Designing an antibody Fv against UPF0235 protein E6J72_11865

The target was UPF0235 protein E6J72_11865, from a Deltaproteobacteria bacterium. Its site combined helices, strands and loops, offering both charged side chains and exposed backbone.

Target sequence: MTAGDVKRAVLHVRVVPRAARAALTRDQAGRWRAHVTAPPIDGAANRALVALLADRLGLPKRAFALLRGERGRDKIVAVEGASAAEIDTRLGDVVSRVDKTPRRG

Starting design: VH: QVQLQQSGTELMRPGASVKISCKAFGYTFTDYIMNWMKQRPGQGLDWIGYIDPFDDDTTNNRKFKGKATLTVDRSSSTAYMELSSLTSEDSAVYYCARFDRKRQGLDYWGQGTLVTVSA VL: DIVLTQSPTYLAVSLGQRATISCRASESVDYFGTSFLHWYQQKPGQPPKLLIYRASRLDSGIPARFSGSGSRTDFTLTINPVETDDVATYYCQQTRYDPLTFGSGTKLEIK

The predicted pose of the binder on its target:
């Protein structure tokens, strides 16, 4: 939770484009990986990342901003309305129920 | 000074289409989502939808599915809403308004465009 | 869709007194304790003007006699003291969910 009267979380997410399906996972270091079906061109992966996060967090896309679209796949995303700890907890809960490793895979 | 300047009053016949403009001044147009609202005389406000000028992403209220089409012209910092197949139910004042991500609300509004559809 | 019910529909208040306007949401508009609920003022022939955002935060340039409170489903706009410039219709609005929805409005008059 930030000091003062504004809650805002900053997420560091590695994007994995051209995935077979949309999913969030953690790597060995506990960092977020966003698997998106979109190709890594013309902002499509960035839009897919925001859509995935919005869906999993239960927030509208308008609550999200891409702060750093680093060349490549490492993204920094701001989420309005919650602290980093709250967002991390929510994503962890969602991944445990929804985005687990596919049955066949 | 942030300002949204809308096009003028439209007097229309049933069945026609009309395109309303909303020109943005005083800020970076592609940094803010543009929303559209309908207000019939003496009535409350209905949200029509929004468009993100950065990538043309749109979302429409299902009440206006097939009725309203939202577009932008980034080179002129202008948002557009086209209303098709006009009926008397479309007679209203239409507003554009900027969505501020930090506030999560509509911080600046255009002056409104009156559309009158006469039978 | 989230229904926002405002009360009263019409409110007459003496100059210098307190006006209180209620907005009730059909379900919570909070996310982790942040309320996505806003208040607008609309004078005849003018567009709405943002007064309060995220339930309780006063927008820039709005007089301190306006304040907002509440959370989840129950929200209040307070004007204290009421001045002649405050004659307007007031709307609450939520942005937690699509579609964005507005309350039906409260018309404030000076008696």
């Amino acid at each position: 939770m930030t000091a003062g009267d504004v809650k805002r979380a900053v997420l560091h997410v590695r994007v994995v484009p051209r995935a077979a399906r949309a999913a969030l996972t953690r790597d060995q270091a506990g960092r977020w990986r966003a698997h998106v079906t979109a190709p890594p061109i013309d902002g499509a992966a960035n839009r897919a990342l925001v859509a995935l996060l919005a869906d999993r967090l239960g927030l509208p896309k308008r609550a999200f901003a891409l702060l750093r679209g680093e060349r490549g796949r490492d993204k920094i995303v701001a989420v309005e309305g919650a602290s980093a700890a709250e967002i991390d907890t929510r994503l962890g809960d969602v991944v445990s129920r929804v985005d687990k490793t596919p049955r066949r895979g | 000074q942030v300002q949204l300047q809308q096009s003028g009053t439209e007097l229309m016949r049933p069945g026609a289409s009309v395109k309303i403009s909303c020109k943005a001044f005083g800020y970076t147009f592609t940094d803010y989502i543009m929303n559209w609202m309908k207000q019939r005389p003496g009535q409350g406000l209905d949200w029509i939808g929004y468009i993100d000028p950065f990538d043309d992403d749109t979302t429409n209220n299902r009440k206006f599915k097939g009725k309203a089409t939202l577009t932008v012209d980034r080179s002129s910092s202008t948002a557009y809403m086209e209303l098709s197949s006009l009926t008397s139910e479309d007679s209203a004042v239409y507003y554009c308004a900027r969505f501020d991500r930090k506030r999560q609300g509509l911080d600046y509004w255009g002056q409104g465009t009156l559309v009158t559809v006469s039978a | 869709d989230i229904v926002l019910t405002q009360s009263p529909t019409y409110l007459a208040v003496s100059l210098g007194q307190r006006a209180t306007i209620s907005c009730r949401a059909s379900e919570s508009v909070d996310y982790f304790g942040t309320s996505f609920l806003h208040w607008y003022q609309q004078k005849p022939g003018q567009p709405p003007k943002l007064l309060i955002y995220r339930a309780s935060r006063l927008d820039s340039g709005i007089p301190a006699r306006f304040s907002g409170s509440g959370s989840r489903t129950d929200f209040t706009l307070t004007i204290n003291p009421v001045e002649t410039d405050d004659v307007a219709t007031y709307y609450c609005q939520q942005t937690r969910y699509d579609p964005l929805t507005f309350g039906s409005g409260t018309k404030l008059e000076i008696k």

All structures and binding effects here were computed from models, and none was measured. Numbering is sequential along each chain rather than by an antibody scheme. Binder residues are marked VH or VL, and unmarked residues belong to the target.

In the starting model, both chains surrounded target Arg62. VH Ile33, VH Phe99 and VL Leu100 lay against it, and VL Asp98 paired with its charge. This design served as the first lead.

Design 1 combined VH Lys102→Arg, VL Phe32→Trp and VL Thr34→Asn, and the predicted interface became far weaker. In CDR-L1, VL Phe32 had rested against Glu86 and Arg90, while VL Thr34 hydrogen-bonded to the Gly81 backbone. Larger side chains may have crowded this patch, but no reliable pose emerged to show it.

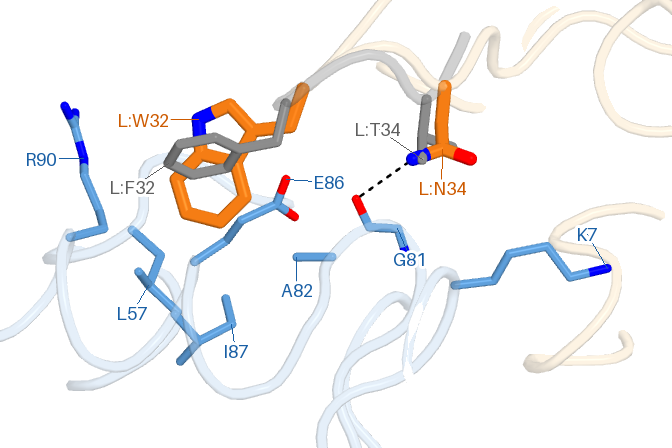
VL Phe32→Trp and VL Thr34→Asn near Gly81, Glu86 and Arg90, with old side chains gray, new ones orange and target residues blue. Throughout, dashed lines are the polar contacts of just the one model drawn; a bond that most other predictions lack is treated as absent in the text.

Design 2 made VH Phe99→Tyr, VL Thr34→Leu and VL Asp98→Ser. The computed verdict was greatly reduced binding, and the Fv could not be placed with confidence. Serine lacks the charge that had paired with Arg62, and leucine has no hydroxyl to offer Gly81, so either loss could have contributed.

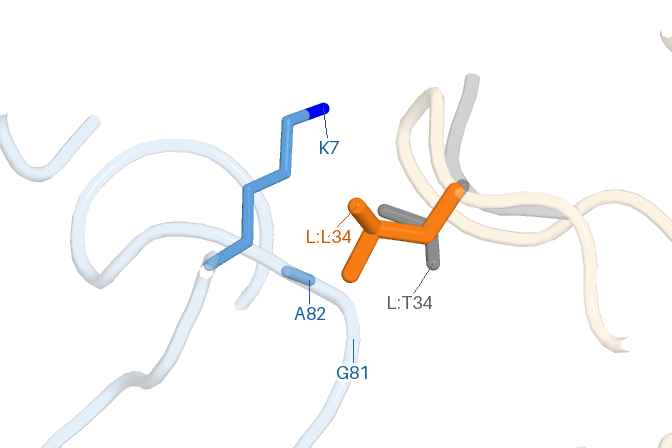
VL Thr34→Leu, laid onto the earlier pose beside Lys7, Gly81 and Ala82.

Scoring design 3, with VL Phe32→Leu, VL Arg57→Phe and VL Thr95→Ser, suggested poorer binding. VL Arg57 had hydrogen-bonded to the Asp5 backbone, which a phenyl ring cannot do, and the aromatic contact with Glu86 and Arg90 was also removed. The new pose was too uncertain to identify a cause.

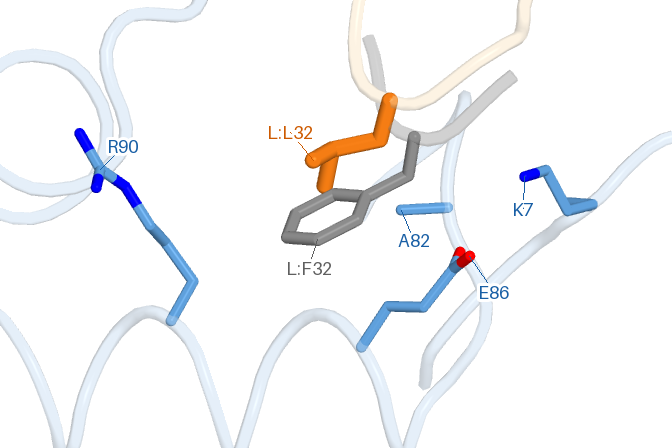
VL Phe32→Leu beside Lys7, Ala82, Glu86 and Arg90.

When VH Arg101→Leu was modeled alone in design 4, the complex was strongly destabilized. This CDR-H3 arginine had hydrogen-bonded to the Phe64 backbone and leaned on Ala65. Leucine gave no dependable pose, probably because this target strand called for a long hydrogen-bond donor.

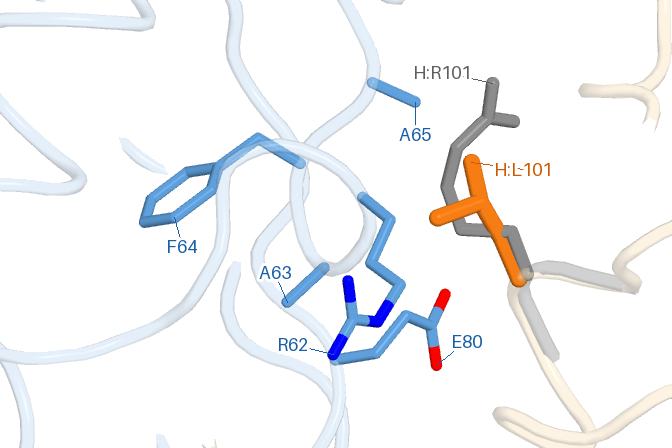
VH Arg101→Leu, laid onto the earlier pose near Phe64 and Ala65.

Under VH Phe54→Ser, in design 5, the predicted interface became stronger. Neither residue at this CDR-H2 position touched the target consistently. Elsewhere, VL Phe32 gained contact with Ala82, and the VL Tyr97 backbone hydrogen-bonded to Arg62. The effect seemed indirect, perhaps a small resettling of the Fv. This became the current lead.

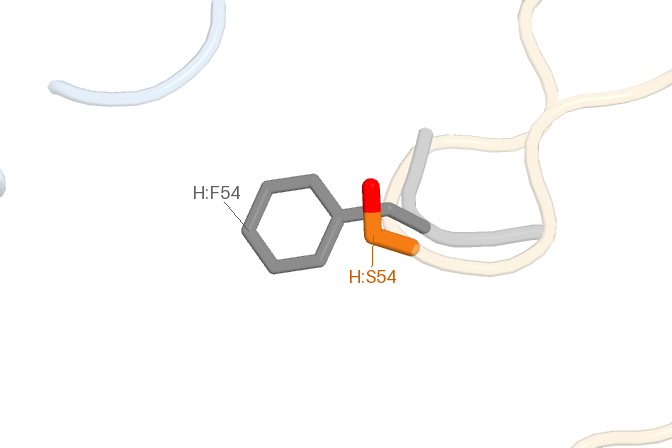
VH Phe54→Ser, with no target residue near enough to draw.

Design 6 introduced VL Phe32→Leu, VL Asp98→Asn and the framework mutation VL Tyr53→Asp. The verdict was reduced predicted binding. The Fv adopted a different pose, with VL Leu32 grazing Arg47 and VL Asn98 meeting Arg18 and Arg104. VL position 53 made no lasting contact in either pose. Losing both the ring and the Arg62 salt bridge may have released the original arrangement.

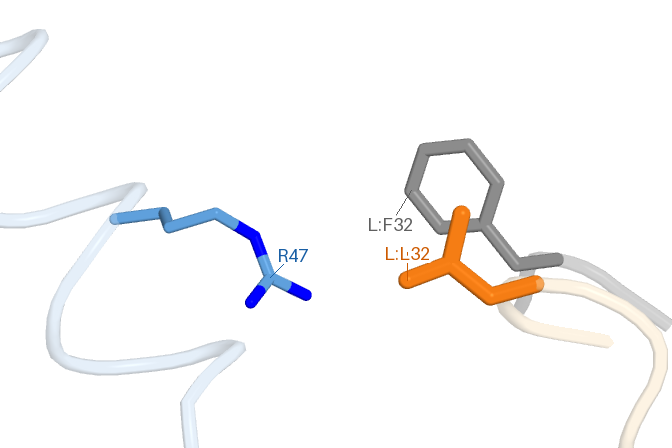
VL Phe32→Leu near Arg47, with the old binder laid onto the new pose.

Design 7 brought together VH Tyr50→Ser, VH Asp55→Glu and VL Phe32→Tyr, and scoring suggested better binding. VH Ser50 gave up a marginal contact with Arg62, VH Glu55 preserved the lead's salt bridge to Arg47, and VL Tyr32 kept the phenylalanine's contacts. Glutamate's longer reach may have suited Arg47, but the contacts did not explain the gain. All three mutations passed into the new lead.

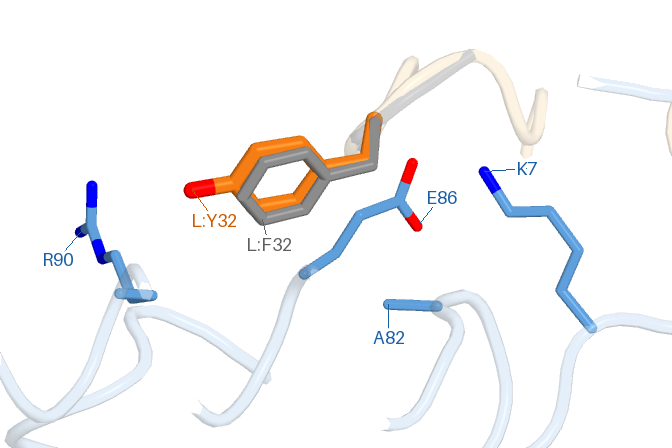
VL Phe32→Tyr beside Lys7, Ala82, Glu86 and Arg90.

When VH Glu55→Asn and VL Arg57→Lys were modeled in design 8, the complex was essentially unaffected. VH Asn55 still lay against Arg47 without the salt bridge, VL position 57 remained peripheral, and VL Phe36 lost contact with Gly81. The Arg47 charge pair therefore appeared dispensable in this setting. Design 7 remained the current lead.

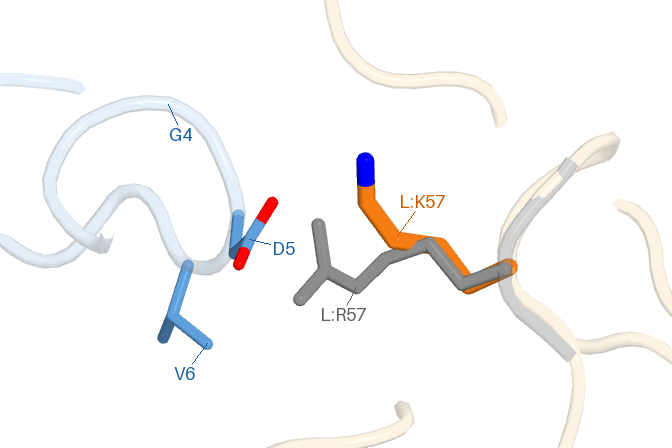
VL Arg57→Lys near Gly4, Asp5 and Val6.

In design 9, VH Phe99→Tyr, VL Tyr32→Phe and VL Arg57→Gly made the predicted interface weaker. VH Tyr99 still met Arg62, but VL Phe32 retained only Glu86, and VL Gly57 lost the arginine's faint contacts. VH Gln104 lost its hold on Arg62 and Ala63, although VH Arg101 picked up the Arg62 backbone and Glu80. The loosening involved both chains and could not be assigned to one mutation.

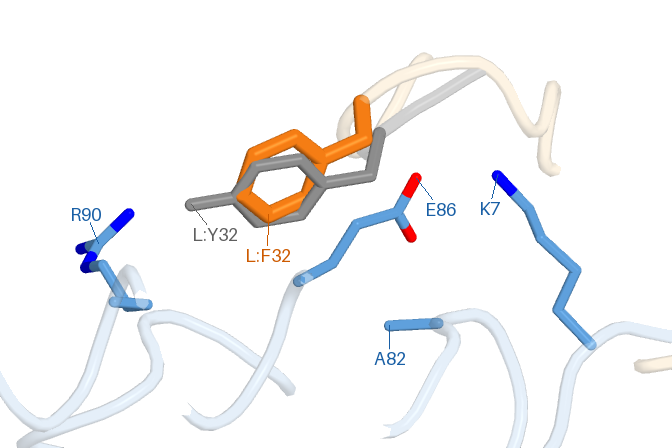
VL Tyr32→Phe with Lys7, Ala82, Glu86 and Arg90.

For design 10, carrying VH Gln104→Leu, VL Tyr32→Phe and VL Thr95→Ser, the computed verdict was reduced binding. VH Gln104 had hydrogen-bonded to the Arg62 backbone, whereas leucine only brushed Glu80 and Gly81, making the missing amide a plausible cause. However, VL Phe32 also lost Ala82 and Arg90, and VH Glu55 traded its salt bridge for a hydrogen bond to Asn46. VL Ser95 kept its backbone bond to Arg62.

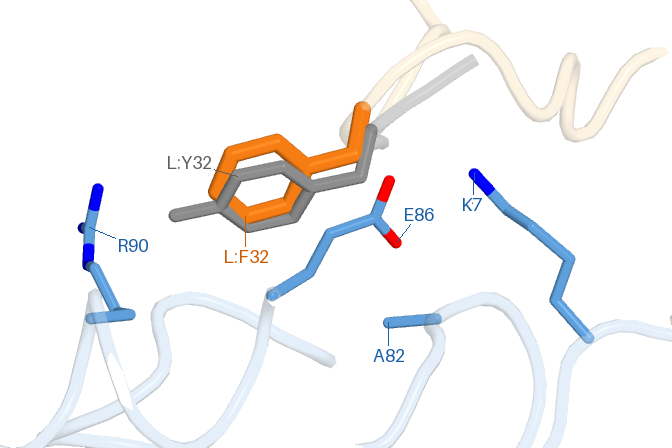
VL Tyr32→Phe shown against Lys7, Ala82, Glu86 and Arg90.

Scoring VL Gly33→Phe, VL Thr34→Ala and VL Asp98→Glu in design 11 suggested much poorer binding. No trustworthy pose resulted. A bulky ring in place of glycine may have distorted CDR-L1, alanine removed the hydroxyl beside Gly81, and the longer acid may have fitted Arg62 less well.

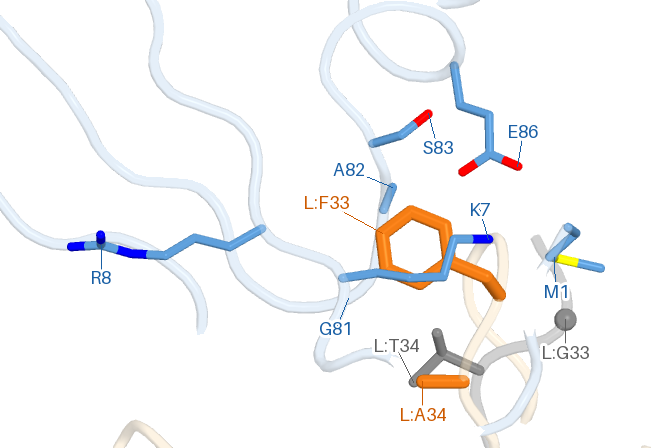
VL Gly33→Phe and VL Thr34→Ala, laid onto the earlier pose near Lys7, Gly81 and Glu86.

When VH Lys102→Arg and VL Tyr32→Phe were modeled in design 12, the complex was stabilized. The lysine had scarcely reached Glu80. Arginine formed a salt bridge with it, hydrogen-bonded to the Val6 backbone and lay against Arg8 despite their like charges. Since the contacts at VL position 32 were unchanged, the broad guanidinium group was the likelier contributor, though it was not tested alone. This became the current lead, with both mutations retained.

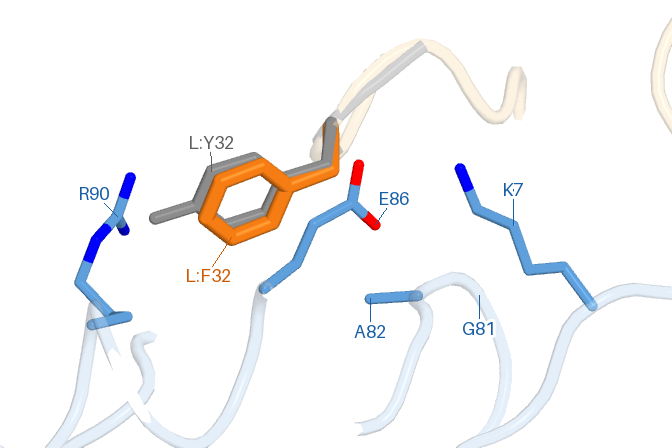
VL Tyr32→Phe among Lys7, Gly81, Ala82, Glu86 and Arg90.

Under VL Thr95→Ile, in design 13, the predicted interface became far weaker. The backbone of this CDR-L3 residue still bonded to Arg62, while VL Phe32 lost Ala82 and CDR-H2 gained contacts with Arg47. These modest shifts did not explain so large a penalty. Possibly the bulkier, nonpolar side chain disturbed the loops around Arg62.

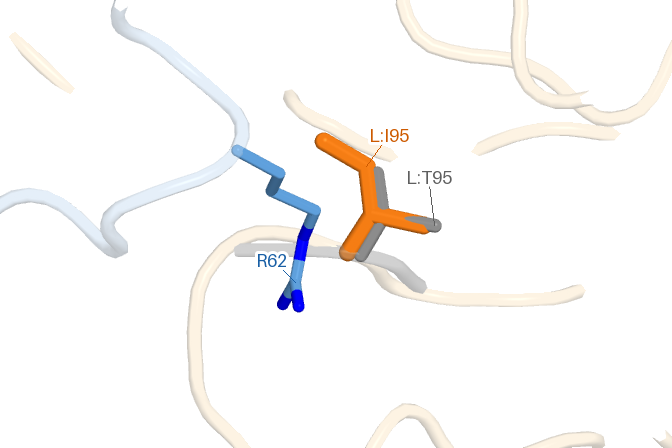
VL Thr95→Ile beside Arg62.

Design 14 made VH Glu55→Asp, VH Arg101→Ser and VH Arg103→Tyr. The verdict was sharply reduced predicted binding, with no well-defined pose. Earlier leads had tolerated VH Asp55, and VH Arg103 had no persistent target contact. Suspicion therefore fell on the loss of VH Arg101 and its bond to Phe64, consistent with design 4.

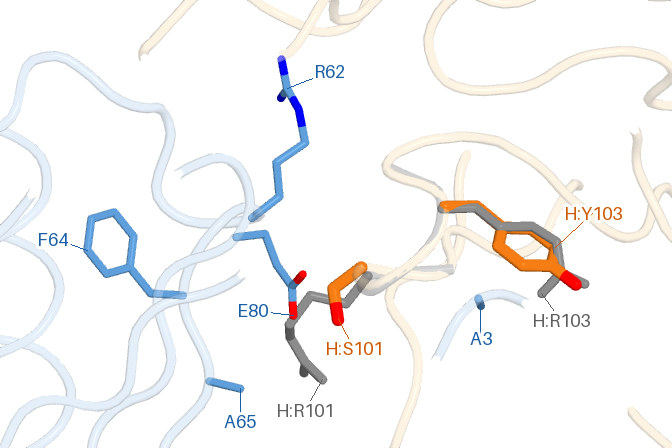
VH Arg101→Ser and VH Arg103→Tyr, laid onto the earlier pose near Phe64, Ala65 and Glu80.

Design 15 combined VL Arg54→Ala, VL Thr95→Asp and VL Arg96→Asp, and scoring suggested far poorer binding. The original residues had engaged Val6, Arg62 and the Gly58 backbone, respectively. The new pose was unreliable, but adding acids near Arg62 evidently did not guarantee a gain. They may have repelled each other and VL Asp98.

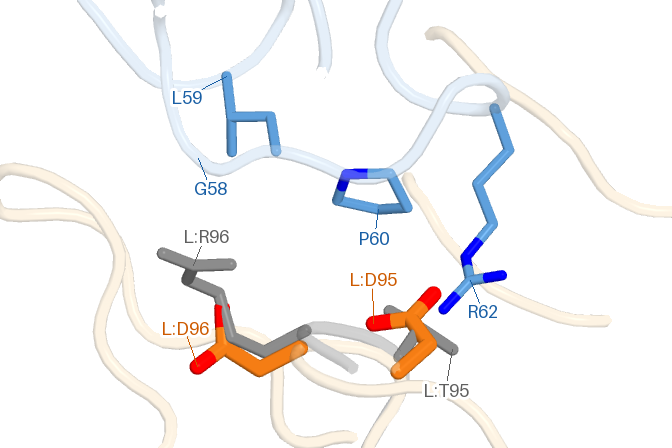
VL Thr95→Asp and VL Arg96→Asp, laid onto the earlier pose near Gly58, Pro60 and Arg62.

When VL Gly33→Asn and VL Thr34→Val were modeled in design 16, the complex was destabilized. VL Asn33 added a hydrogen bond to Lys7. VL Val34 touched Lys7 and Gly81 but lost the bond to the Gly81 backbone, which the new contacts apparently could not replace.

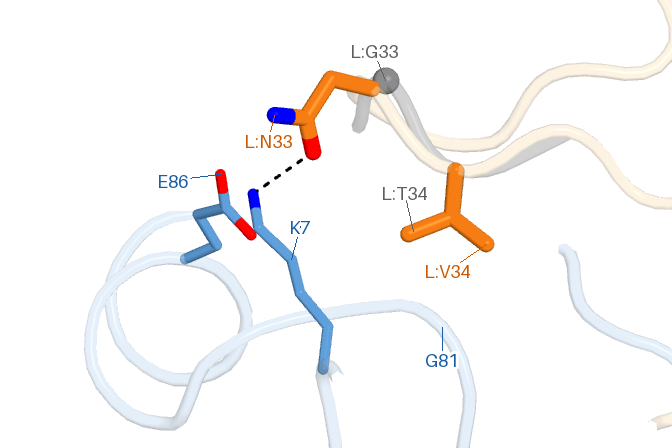
VL Gly33→Asn and VL Thr34→Val near Lys7, Gly81 and Glu86.

Design 17 isolated VL Thr34→Val, and the predicted interface became weaker. Valine has nearly threonine's shape, with a methyl in place of the hydroxyl. It kept the packing against Gly81 and added Lys7, but lost the hydrogen bond, so the hydroxyl was probably what mattered.

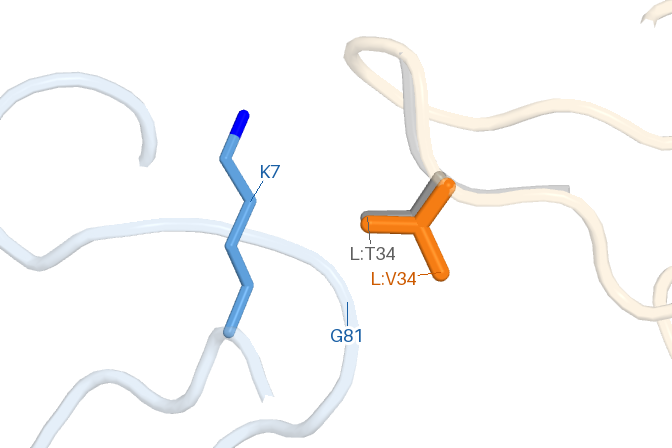
VL Thr34→Val beside Lys7 and Gly81.

Design 12 was the best overall and was predicted to bind far better than the start, although confidence in its modeled interface was moderate. It carried VH Tyr50→Ser, VH Phe54→Ser, VH Asp55→Glu and VH Lys102→Arg, with VL back at its starting sequence.

Final design: VH: QVQLQQSGTELMRPGASVKISCKAFGYTFTDYIMNWMKQRPGQGLDWIGSIDPSEDDTTNNRKFKGKATLTVDRSSSTAYMELSSLTSEDSAVYYCARFDRRRQGLDYWGQGTLVTVSA VL: DIVLTQSPTYLAVSLGQRATISCRASESVDYFGTSFLHWYQQKPGQPPKLLIYRASRLDSGIPARFSGSGSRTDFTLTINPVETDDVATYYCQQTRYDPLTFGSGTKLEIK

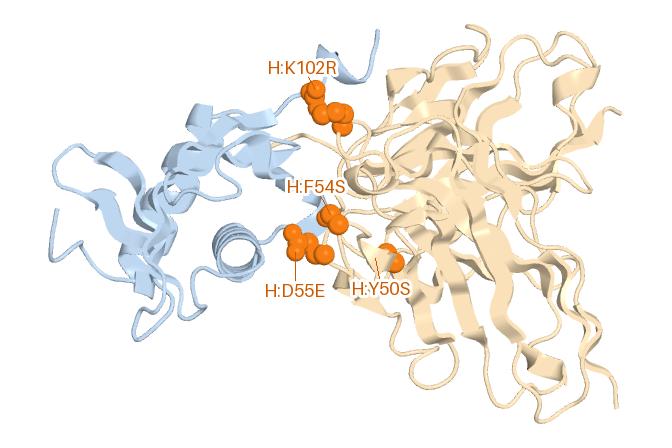
The final complex, with the target pale blue, the binder pale orange and side chains that differ from the start as orange spheres.

The predictions favored a binder that enclosed Arg62 with nonpolar side chains at VH 33, VH 99 and VL 100, an aspartate at VL 98, and backbone hydrogen bonds from CDR-L3. They also favored hydrogen-bond donors for the target's exposed backbone: most clearly VH Arg101 for Phe64 and VL Thr34 for Gly81, and less certainly VH Gln104 for Arg62. The better designs had phenylalanine or tyrosine at VL 32 and serine at VH 54, and the best added arginine at VH 102 to reach Glu80. Charge at VH 55 seemed less important. The predictions argued against replacing the backbone-binding donors with nonpolar residues, putting isoleucine at VL 95 and, more tentatively, adding bulk to CDR-L1 or extra acids to CDR-L3.